Designing an antibody Fv against a winged helix-turn-helix domain

The target was a winged helix-turn-helix domain-containing protein from Pseudomonadota, possibly represented here by just one domain. The binding site spanned a helical face, the loop that follows it, and nearby strands and loops.

Target sequence: MGNSKQSKCYNISLTAQRSRILSWLSEGKTLTTFQARNKLEIMHPSGRVLELRQRGWNIKTDWTTELSPEGVAHRVAKYFLAGGRNDA

Starting Fv: VH: QVQLVESGGGSVQPGRSLRLSCEASGFTLSSYAMHWVRQPPGKGLEWVSSINPDGSSTAYADSVKGRFTISRDNARNSLYLQMNSLRLEDTAFYYCAKSLDPNRYFSFLLEYWGQGTLVTVSS VL: QSVLTQPPSASGTPGQRVTISCSGSSSISVGTSFYWYQQLPGTAPKLLIYRNSERPSGVPDRFSGSRSGTSASLAISGLRSEDEADYYCAAIDFSRGIHYVFGTGTKVTVL

Co-folded model of the target and the binder:
Amino acid sequence: MGNSKQSKCYNISLTAQRSRILSWLSEGKTLTTFQARNKLEIMHPSGRVLELRQRGWNIKTDWTTELSPEGVAHRVAKYFLAGGRNDA
Amino acid sequence: QVQLVESGGGSVQPGRSLRLSCEASGFTLSSYAMHWVRQPPGKGLEWVSSINPDGSSTAYADSVKGRFTISRDNARNSLYLQMNSLRLEDTAFYYCAKSLDPNRYFSFLLEYWGQGTLVTVSS
Amino acid sequence: QSVLTQPPSASGTPGQRVTISCSGSSSISVGTSFYWYQQLPGTAPKLLIYRNSERPSGVPDRFSGSRSGTSASLAISGLRSEDEADYYCAAIDFSRGIHYVFGTGTKVTVL
């Protein structure tokens, strides 16, 4: 049995992961790290976003602060597409 | 209540230009990405161009890049397609289309389409 | 160059299930979402399925979408005469910026 599940999760095609992010964002939605992991099966979304930015995609981060039920403040990153690749 | 009305189509010779307009009503144009899609008579759909809500970012199909320019005048609720150096293969119905989600930079959920305007390129 | 290939036609009798395939060329990423549009005769296209399998409000649940790899499928269960239309898949090709690609189209006939 192929029991390299952690390797398989990490080794999922990076091109496919970047495409899933772009597909999500191109539908007008923001993407949090939680959504990337749980909805898109992307364990390292910040790395994928960095790669997309390096490829010329205009992806911005909107930071907000949310309180947990215990009252602890957490910074929450939301990614969004501000324009297409190589925007003029 | 949402309406998109294309105009500016007609018959022209190859190498000439036309400007298509799309007048929007029933919604705030500036909140939505907008698109042009064409369909040659009796044939399939082909995406032409897209523009984000504030007009700062555009995209074009390879077949029209360098010849067509999409633009918007949000104050007039109008979308435009300037078509230069027209070719026989540009003959088609041209639809404008509105994305579903407001206030997003790009969204390819083409919720509402106009009825189209016919462009015929022939010698 | 991105191509989404569909069979040119499909047919069924009322009540049958009809499926339409959509095969992406190698430039279509396996992570790309698929959309489906219905075009009734003499009308503009209508969004039928988005994000592979989601239905907009007002689209009956007898329309369903799925994807596998670079391919997508639309299924029409309980086929009705009003389903006679042209059907187009669509996807975004991100390899050269945002390039929207429509499939070659499938004419569905109700026998």
């Amino acid at each position: 049995m192929g029991n390299s599940k952690q390797s398989k999760c990490y080794n999922i095609s990076l091109t496919a992961q970047r495409s899933r992010i772009l597909s999500w964002l191109s539908e007008g939605k923001t993407l949090t790290t939680f959504q990337a992991r749980n909805k898109l099966e992307i364990m390292h979304p910040s790395g994928r976003v960095l790669e997309l930015r390096q490829r010329g995609w205009n992806i911005k981060t909107d930071w907000t602060t949310e309180l947990s039920p215990e009252g602890v403040a957490h910074r929450v990153a939301k990614y969004f597409l501000a324009g297409g690749r190589n925007d003029a | 209540q949402v309406q998109l009305v294309e105009s500016g189509g007609g018959s022209v010779q190859p190498g000439r230009s036309l400007r298509l307009s799309c007048e929007a009503s029933g919604f705030t144009l500036s909140s939505y990405a907008m698109h042009w899609v064409r369909q040659p008579p009796g044939k399939g759909l082909e995406w032409v161009s897209s523009i984000n809500p504030d007009g700062s970012s555009t995209a074009y199909a390879d077949s029209v890049k360098g010849r067509f320019t999409i633009s918007r005048d949000n104050a007039r609720n109008s979308l435009y397609l300037q078509m230069n150096s027209l070719r026989l293969e540009d003959t088609a119905f041209y639809y404008c289309a509105k994305s579903l989600d407001p206030n997003r930079y790009f969204s390819f959920l083409l919720e509402y389409w106009g009825q189209g305007t016919l462009v015929t390129v022939s010698s | 160059q991105s191509v989404l290939t569909q069979p040119p036609s499909a047919s069924g009798t009322p009540g049958q299930r009809v499926t339409i395939s959509c095969s992406g060329s190698s430039s279509i990423s396996v992570g790309t979402s698929f959309y489906w549009y219905q075009q009734l005769p003499g009308t503009a296209p209508k969004l039928l399925i988005y994000r592979n399998s989601e239905r907009p409000s007002g689209v009956p649940d007898r329309f369903s979408g799925s994807r596998s790899g670079t391919s997508a499928s639309l299924a029409i269960s309980g086929l009705r005469s009003e389903d006679e239309a042209d059907y187009y898949c669509a996807a975004i090709d991100f390899s050269r910026g945002i390039h929207y690609v429509f499939g070659t189209g499938t004419k569905v006939t109700v026998l």

All structures and binding effects described here were computed from modelled interfaces, and none was measured. Heavy-chain and light-chain residues carry the prefixes H: and L:, while target residues have none. Numbering is sequential along each chain and follows no antibody scheme. Each candidate was made from, and compared with, the best design so far, called the incumbent. The starting Fv was the first incumbent.

1. The change L:S95→W, in CDR-L3, had a negative predicted effect. The serine had made a backbone hydrogen bond with R85, whereas the candidate could not be placed reliably on the target. Tryptophan has the same backbone groups, so its bulk may have disturbed the loop that presented them. The starting design was retained.

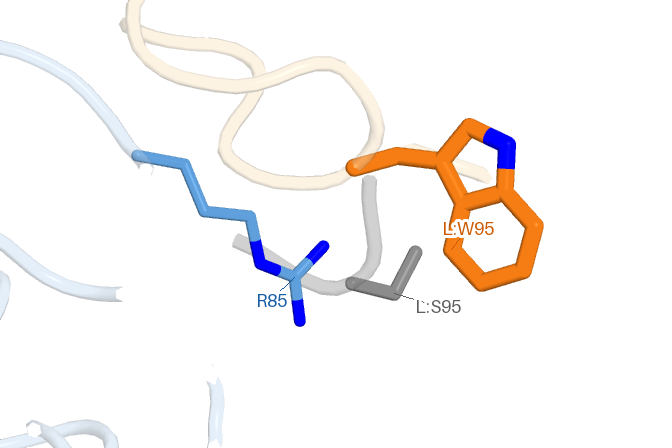
L:S95→W near R85, with the old side chain gray, the new one orange and target residues blue. Throughout, dashed lines are the polar contacts of just the one model drawn; a bond that most other predictions lack is treated as absent in the text.

2. For H:S56→L, in CDR-H2, the predicted effect was about neutral. The serine had no consistent target contact, and the candidate's binding geometry was too uncertain to assign any to leucine. A larger hydrophobic group offered no evident advantage, and the incumbent stayed.

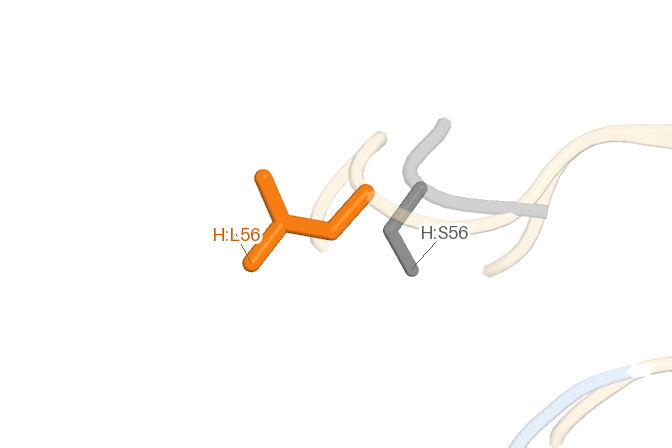
H:S56→L, with no target residue close enough to be drawn.

3. Two CDR-L3 changes, L:F94→Y and L:G97→E, together gave a negative predicted effect. The phenylalanine had rested against L22, S23, S26 and W57, while the glycine only grazed W57 and R85. No dependable model of the new complex emerged. A hydroxyl group might have suited the partly hydrophobic patch poorly, or glutamate might have strained the loop, but the two contributions could not be separated. Neither change was kept.

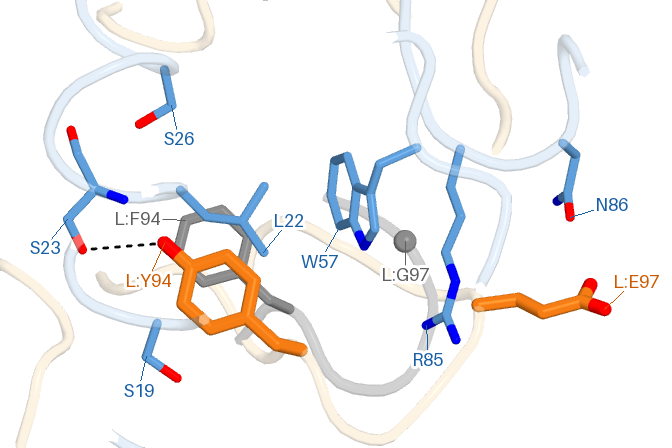
L:F94→Y and L:G97→E with S19, L22, S23, S26, W57, R85 and N86.

4. The predicted effect of L:S33→D, in CDR-L1, was negative. Serine had formed a backbone hydrogen bond with S23, and the aspartate candidate's placement was uncertain. Because E27 lay nearby, repulsion between carboxylates was a plausible cause. The candidate was set aside.

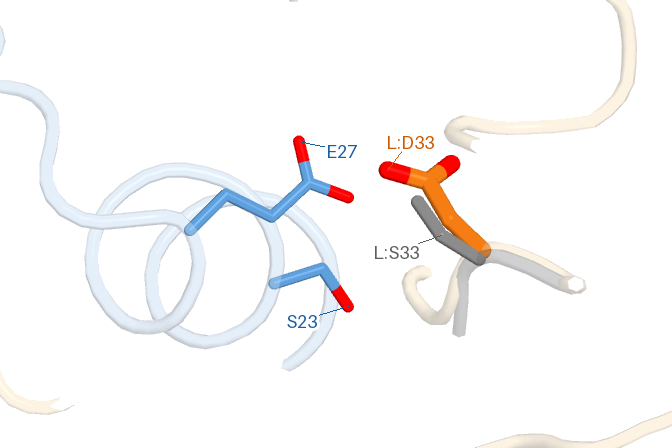
L:S33→D overlaid on the earlier design's pose, beside S23 and E27.

5. In CDR-H3, H:N103→T produced a positive predicted effect. Asparagine had made no lasting contact, but threonine lay against G28 and hydrogen-bonded to its backbone. Glycine leaves the main chain accessible, which probably suited a short side chain bearing both a hydroxyl and a methyl group. Although H:S57 lost its hydrogen bond to the G84 backbone, this candidate became the incumbent.

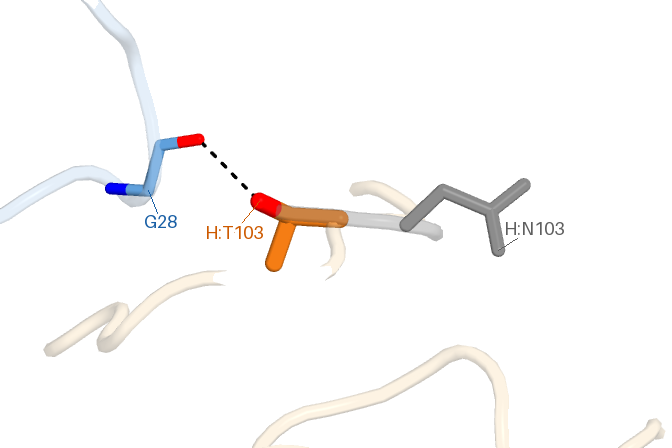
H:N103→T beside G28, with the old binder overlaid on the new pose.

6. The CDR-L2 change L:R51→I had a strongly negative predicted effect. Arginine had lain against E27 and formed a salt bridge with it, despite the like charge of nearby K29. With isoleucine, the complex could not be modelled with confidence. This suggested that pairing with E27 was worth more than any relief of repulsion from K29, and arginine was retained.

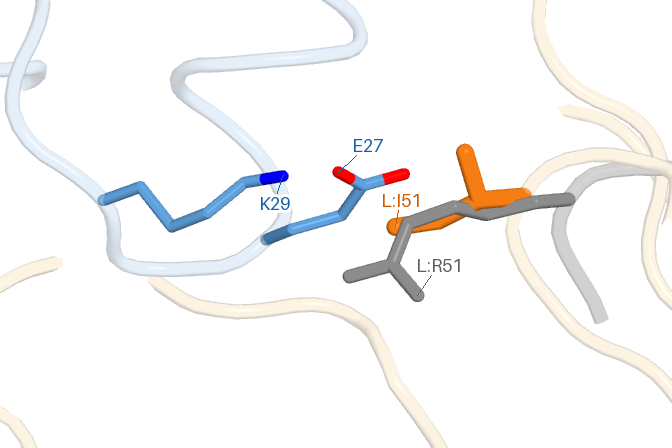
L:R51→I near E27 and K29.

7. With H:S107→P, in CDR-H3, the predicted effect was strongly negative. Serine had fitted against E27, and the proline candidate had no well-defined position on the target. Proline restricts the backbone and lacks an amide hydrogen, so it may have distorted a segment that made main-chain bonds to the target. The incumbent was unchanged.

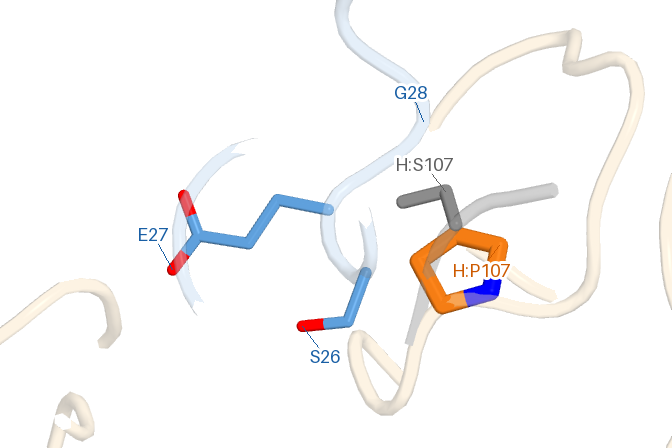
H:S107→P beside S26, E27 and G28.

8. Made alone, the CDR-L3 change L:F94→L gave a negative predicted effect. In the incumbent, the ring contacted L22, S23 and W57, but the leucine model was too uncertain to interpret. Leucine preserves hydrophobicity without the broad, flat face of phenylalanine, so shape probably mattered on this patch. Phenylalanine stayed.

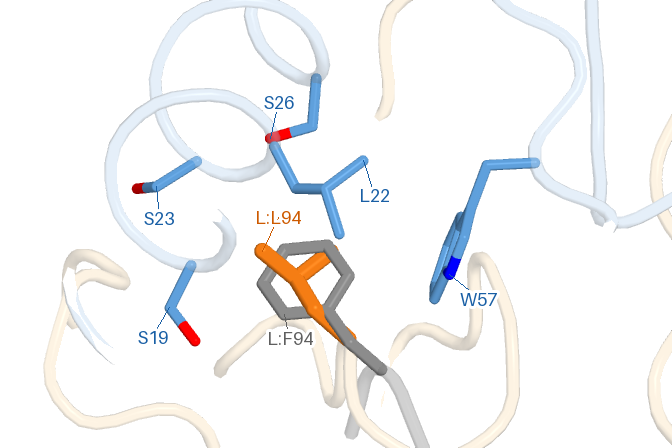
L:F94→L with S19, L22, S23, S26 and W57.

9. A positive predicted effect followed from H:S57→F, in CDR-H2. The serine, which by then hydrogen-bonded to the A82 backbone, gave way to a ring lying across G83 and G84. Consecutive glycines expose a stretch of peptide surface, and covering it apparently outweighed the lost bond. The change was carried forward.

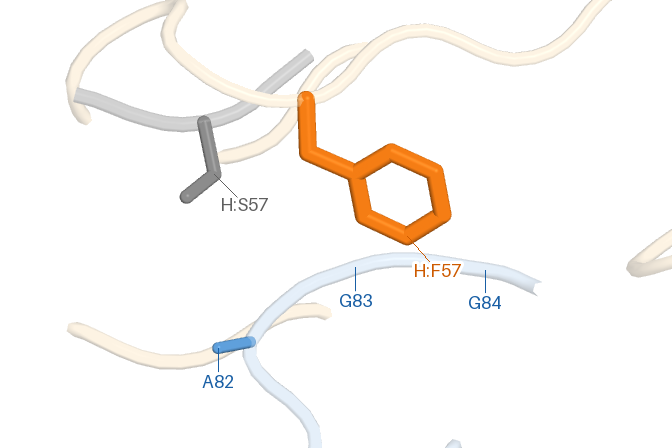
H:S57→F beside A82, G83 and G84.

10. The predicted effect of H:Y105→G, in CDR-H3, was strongly negative. Tyrosine had covered G28, T30 and F80, whereas glycine merely brushed L81. Elsewhere, H:N52 gained a hydrogen bond to the A82 backbone and H:R104 met F80. These contacts apparently could not replace the ring, and glycine may also have loosened the loop. Tyrosine was kept.

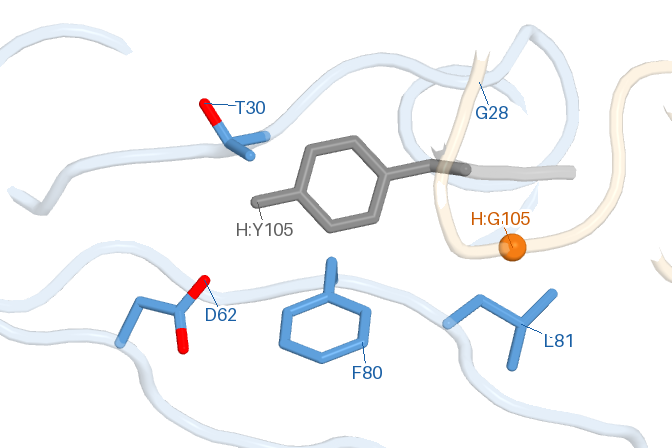
H:Y105→G with G28, T30, D62, F80 and L81.

11. For L:G97→W, in CDR-L3, the predicted effect was negative. Glycine had made only glancing contact with W57 and R85. Tryptophan pressed against R85 and N86, and L:R96 gained a backbone hydrogen bond with R85. These gains did not explain the result, although the loop may have needed glycine's conformational freedom. The incumbent stood.

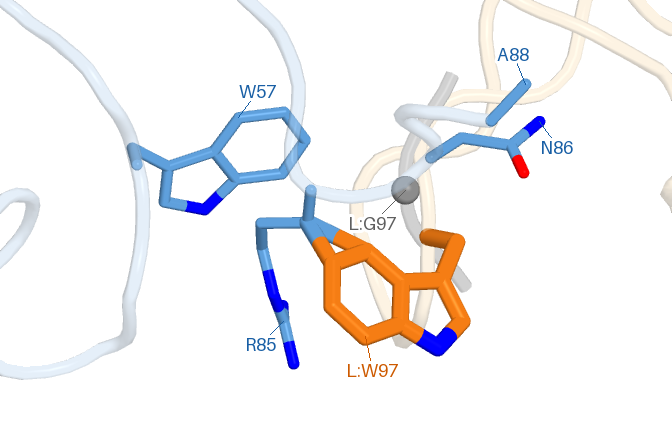
L:G97→W near W57, R85, N86 and A88.

12. The CDR-L1 change L:S33→N had a positive predicted effect. Asparagine preserved the backbone hydrogen bond with S23, fitted more closely against that residue and added a hydrogen bond to E27. H:F57 also gained contact with A82. Asparagine resembles the aspartate of candidate 4 in size, but its neutral amide can donate a hydrogen bond to a carboxylate, which probably explained their opposite effects. This candidate became the incumbent.

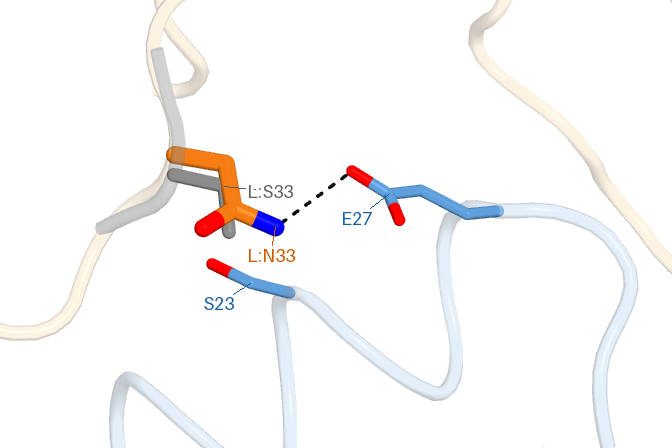
L:S33→N beside S23 and E27.

13. Also in CDR-L1, L:G31→Y gave a strongly negative predicted effect. Glycine had skimmed A16, S19, R20 and S23. Tyrosine lay against A16, S19 and R20 and made a backbone hydrogen bond with S23, while L:F94 regained contact with S26. However, L:N33 lost both its hydrogen bond and its packing with S23, and L:Y35 lost its packing with E27. The ring seemed to have gained contacts by displacing more valuable ones, and it was not adopted.

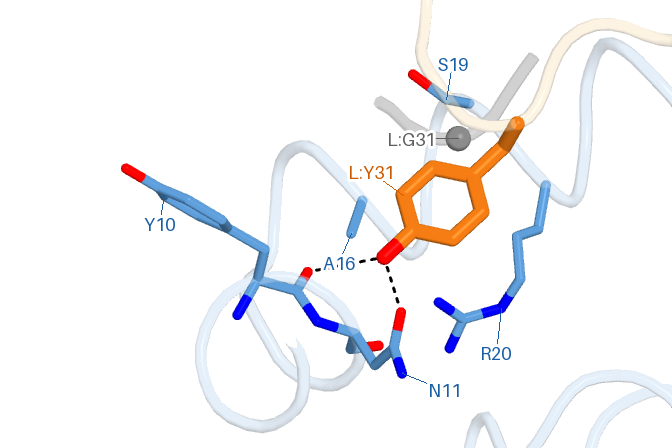
L:G31→Y with Y10, N11, A16, S19 and R20.

14. With L:R51→W, in CDR-L2, the predicted effect was strongly negative. Arginine's packing and salt bridge with E27 gave way to a complex that could not be modelled reliably. Since both isoleucine and the larger tryptophan had fared poorly, the missing positive charge was the simplest shared explanation. Arginine again remained.

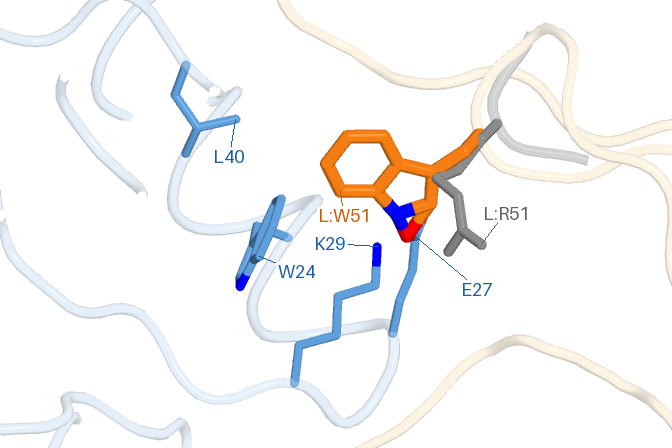
L:R51→W near W24, E27, K29 and L40.

15. Together, H:F106→I in CDR-H3 and L:T32→N in CDR-L1 had a positive predicted effect. Isoleucine maintained the main-chain hydrogen bond that phenylalanine had made with G28. Asparagine lost threonine's hydrogen bond to S23 and only lightly touched S19 and S23, while H:F108 gained packing against S26. A better-seated CDR-H3 was one possible explanation, but the contacts did not settle the matter, and neither change could be credited alone. Both were kept.

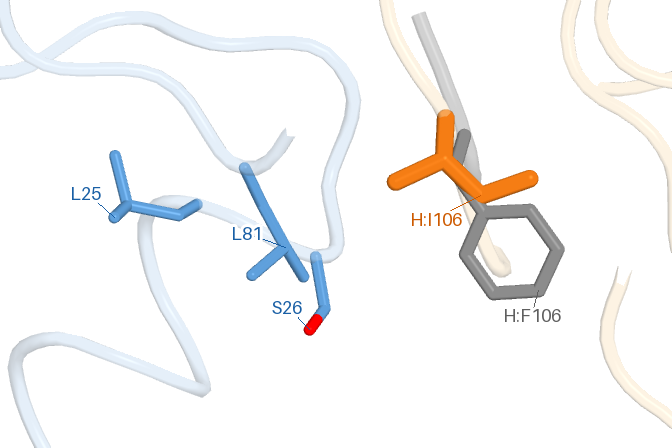
H:F106→I near L25, S26 and L81.

Candidate 15 was the best design overall, carrying H:S57→F, H:N103→T, H:F106→I, L:T32→N and L:S33→N. Its interface was modelled with confidence, and its predicted improvement over the starting Fv was large.

Final Fv: VH: QVQLVESGGGSVQPGRSLRLSCEASGFTLSSYAMHWVRQPPGKGLEWVSSINPDGSFTAYADSVKGRFTISRDNARNSLYLQMNSLRLEDTAFYYCAKSLDPTRYISFLLEYWGQGTLVTVSS VL: QSVLTQPPSASGTPGQRVTISCSGSSSISVGNNFYWYQQLPGTAPKLLIYRNSERPSGVPDRFSGSRSGTSASLAISGLRSEDEADYYCAAIDFSRGIHYVFGTGTKVTVL

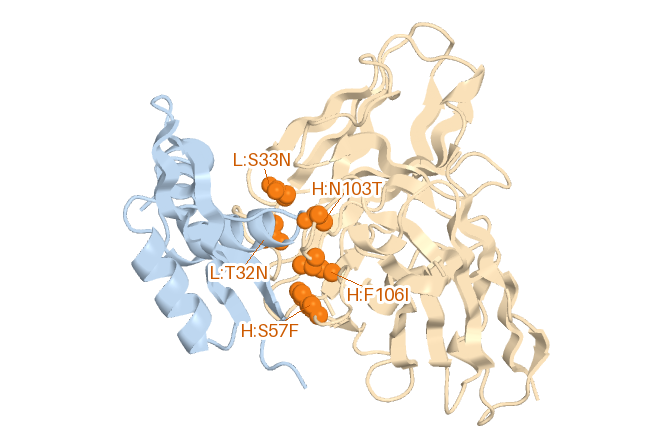
The final complex, with the target pale blue, the binder pale orange and side chains that differ from the start shown as orange spheres.

The predictions favored a binder organized around the target's S26–G28 segment. E27 was best served by a positive charge at L:51 and neutral hydrogen-bond donors at L:N33 and L:Y35. CDR-H3 followed the exposed backbone, with a short polar side chain at H:T103, a small one at H:S107, and main-chain bonds from H:I106 to G28 and from H:F108 to S26. In the final model, H:R104 also formed a salt bridge with D62, an interaction that no change tested directly.

Around this center, the models favored aromatic rings in particular places: H:Y105 over G28, T30 and F80, H:F57 along L81–G84, and L:F94 against L22, S23 and W57. They disfavored hydrophobic replacements for L:R51, an acidic residue at L:33, proline at H:107, loss of the ring at H:105 or L:94, and large aromatics in place of the small residues L:G31, L:S95 and L:G97.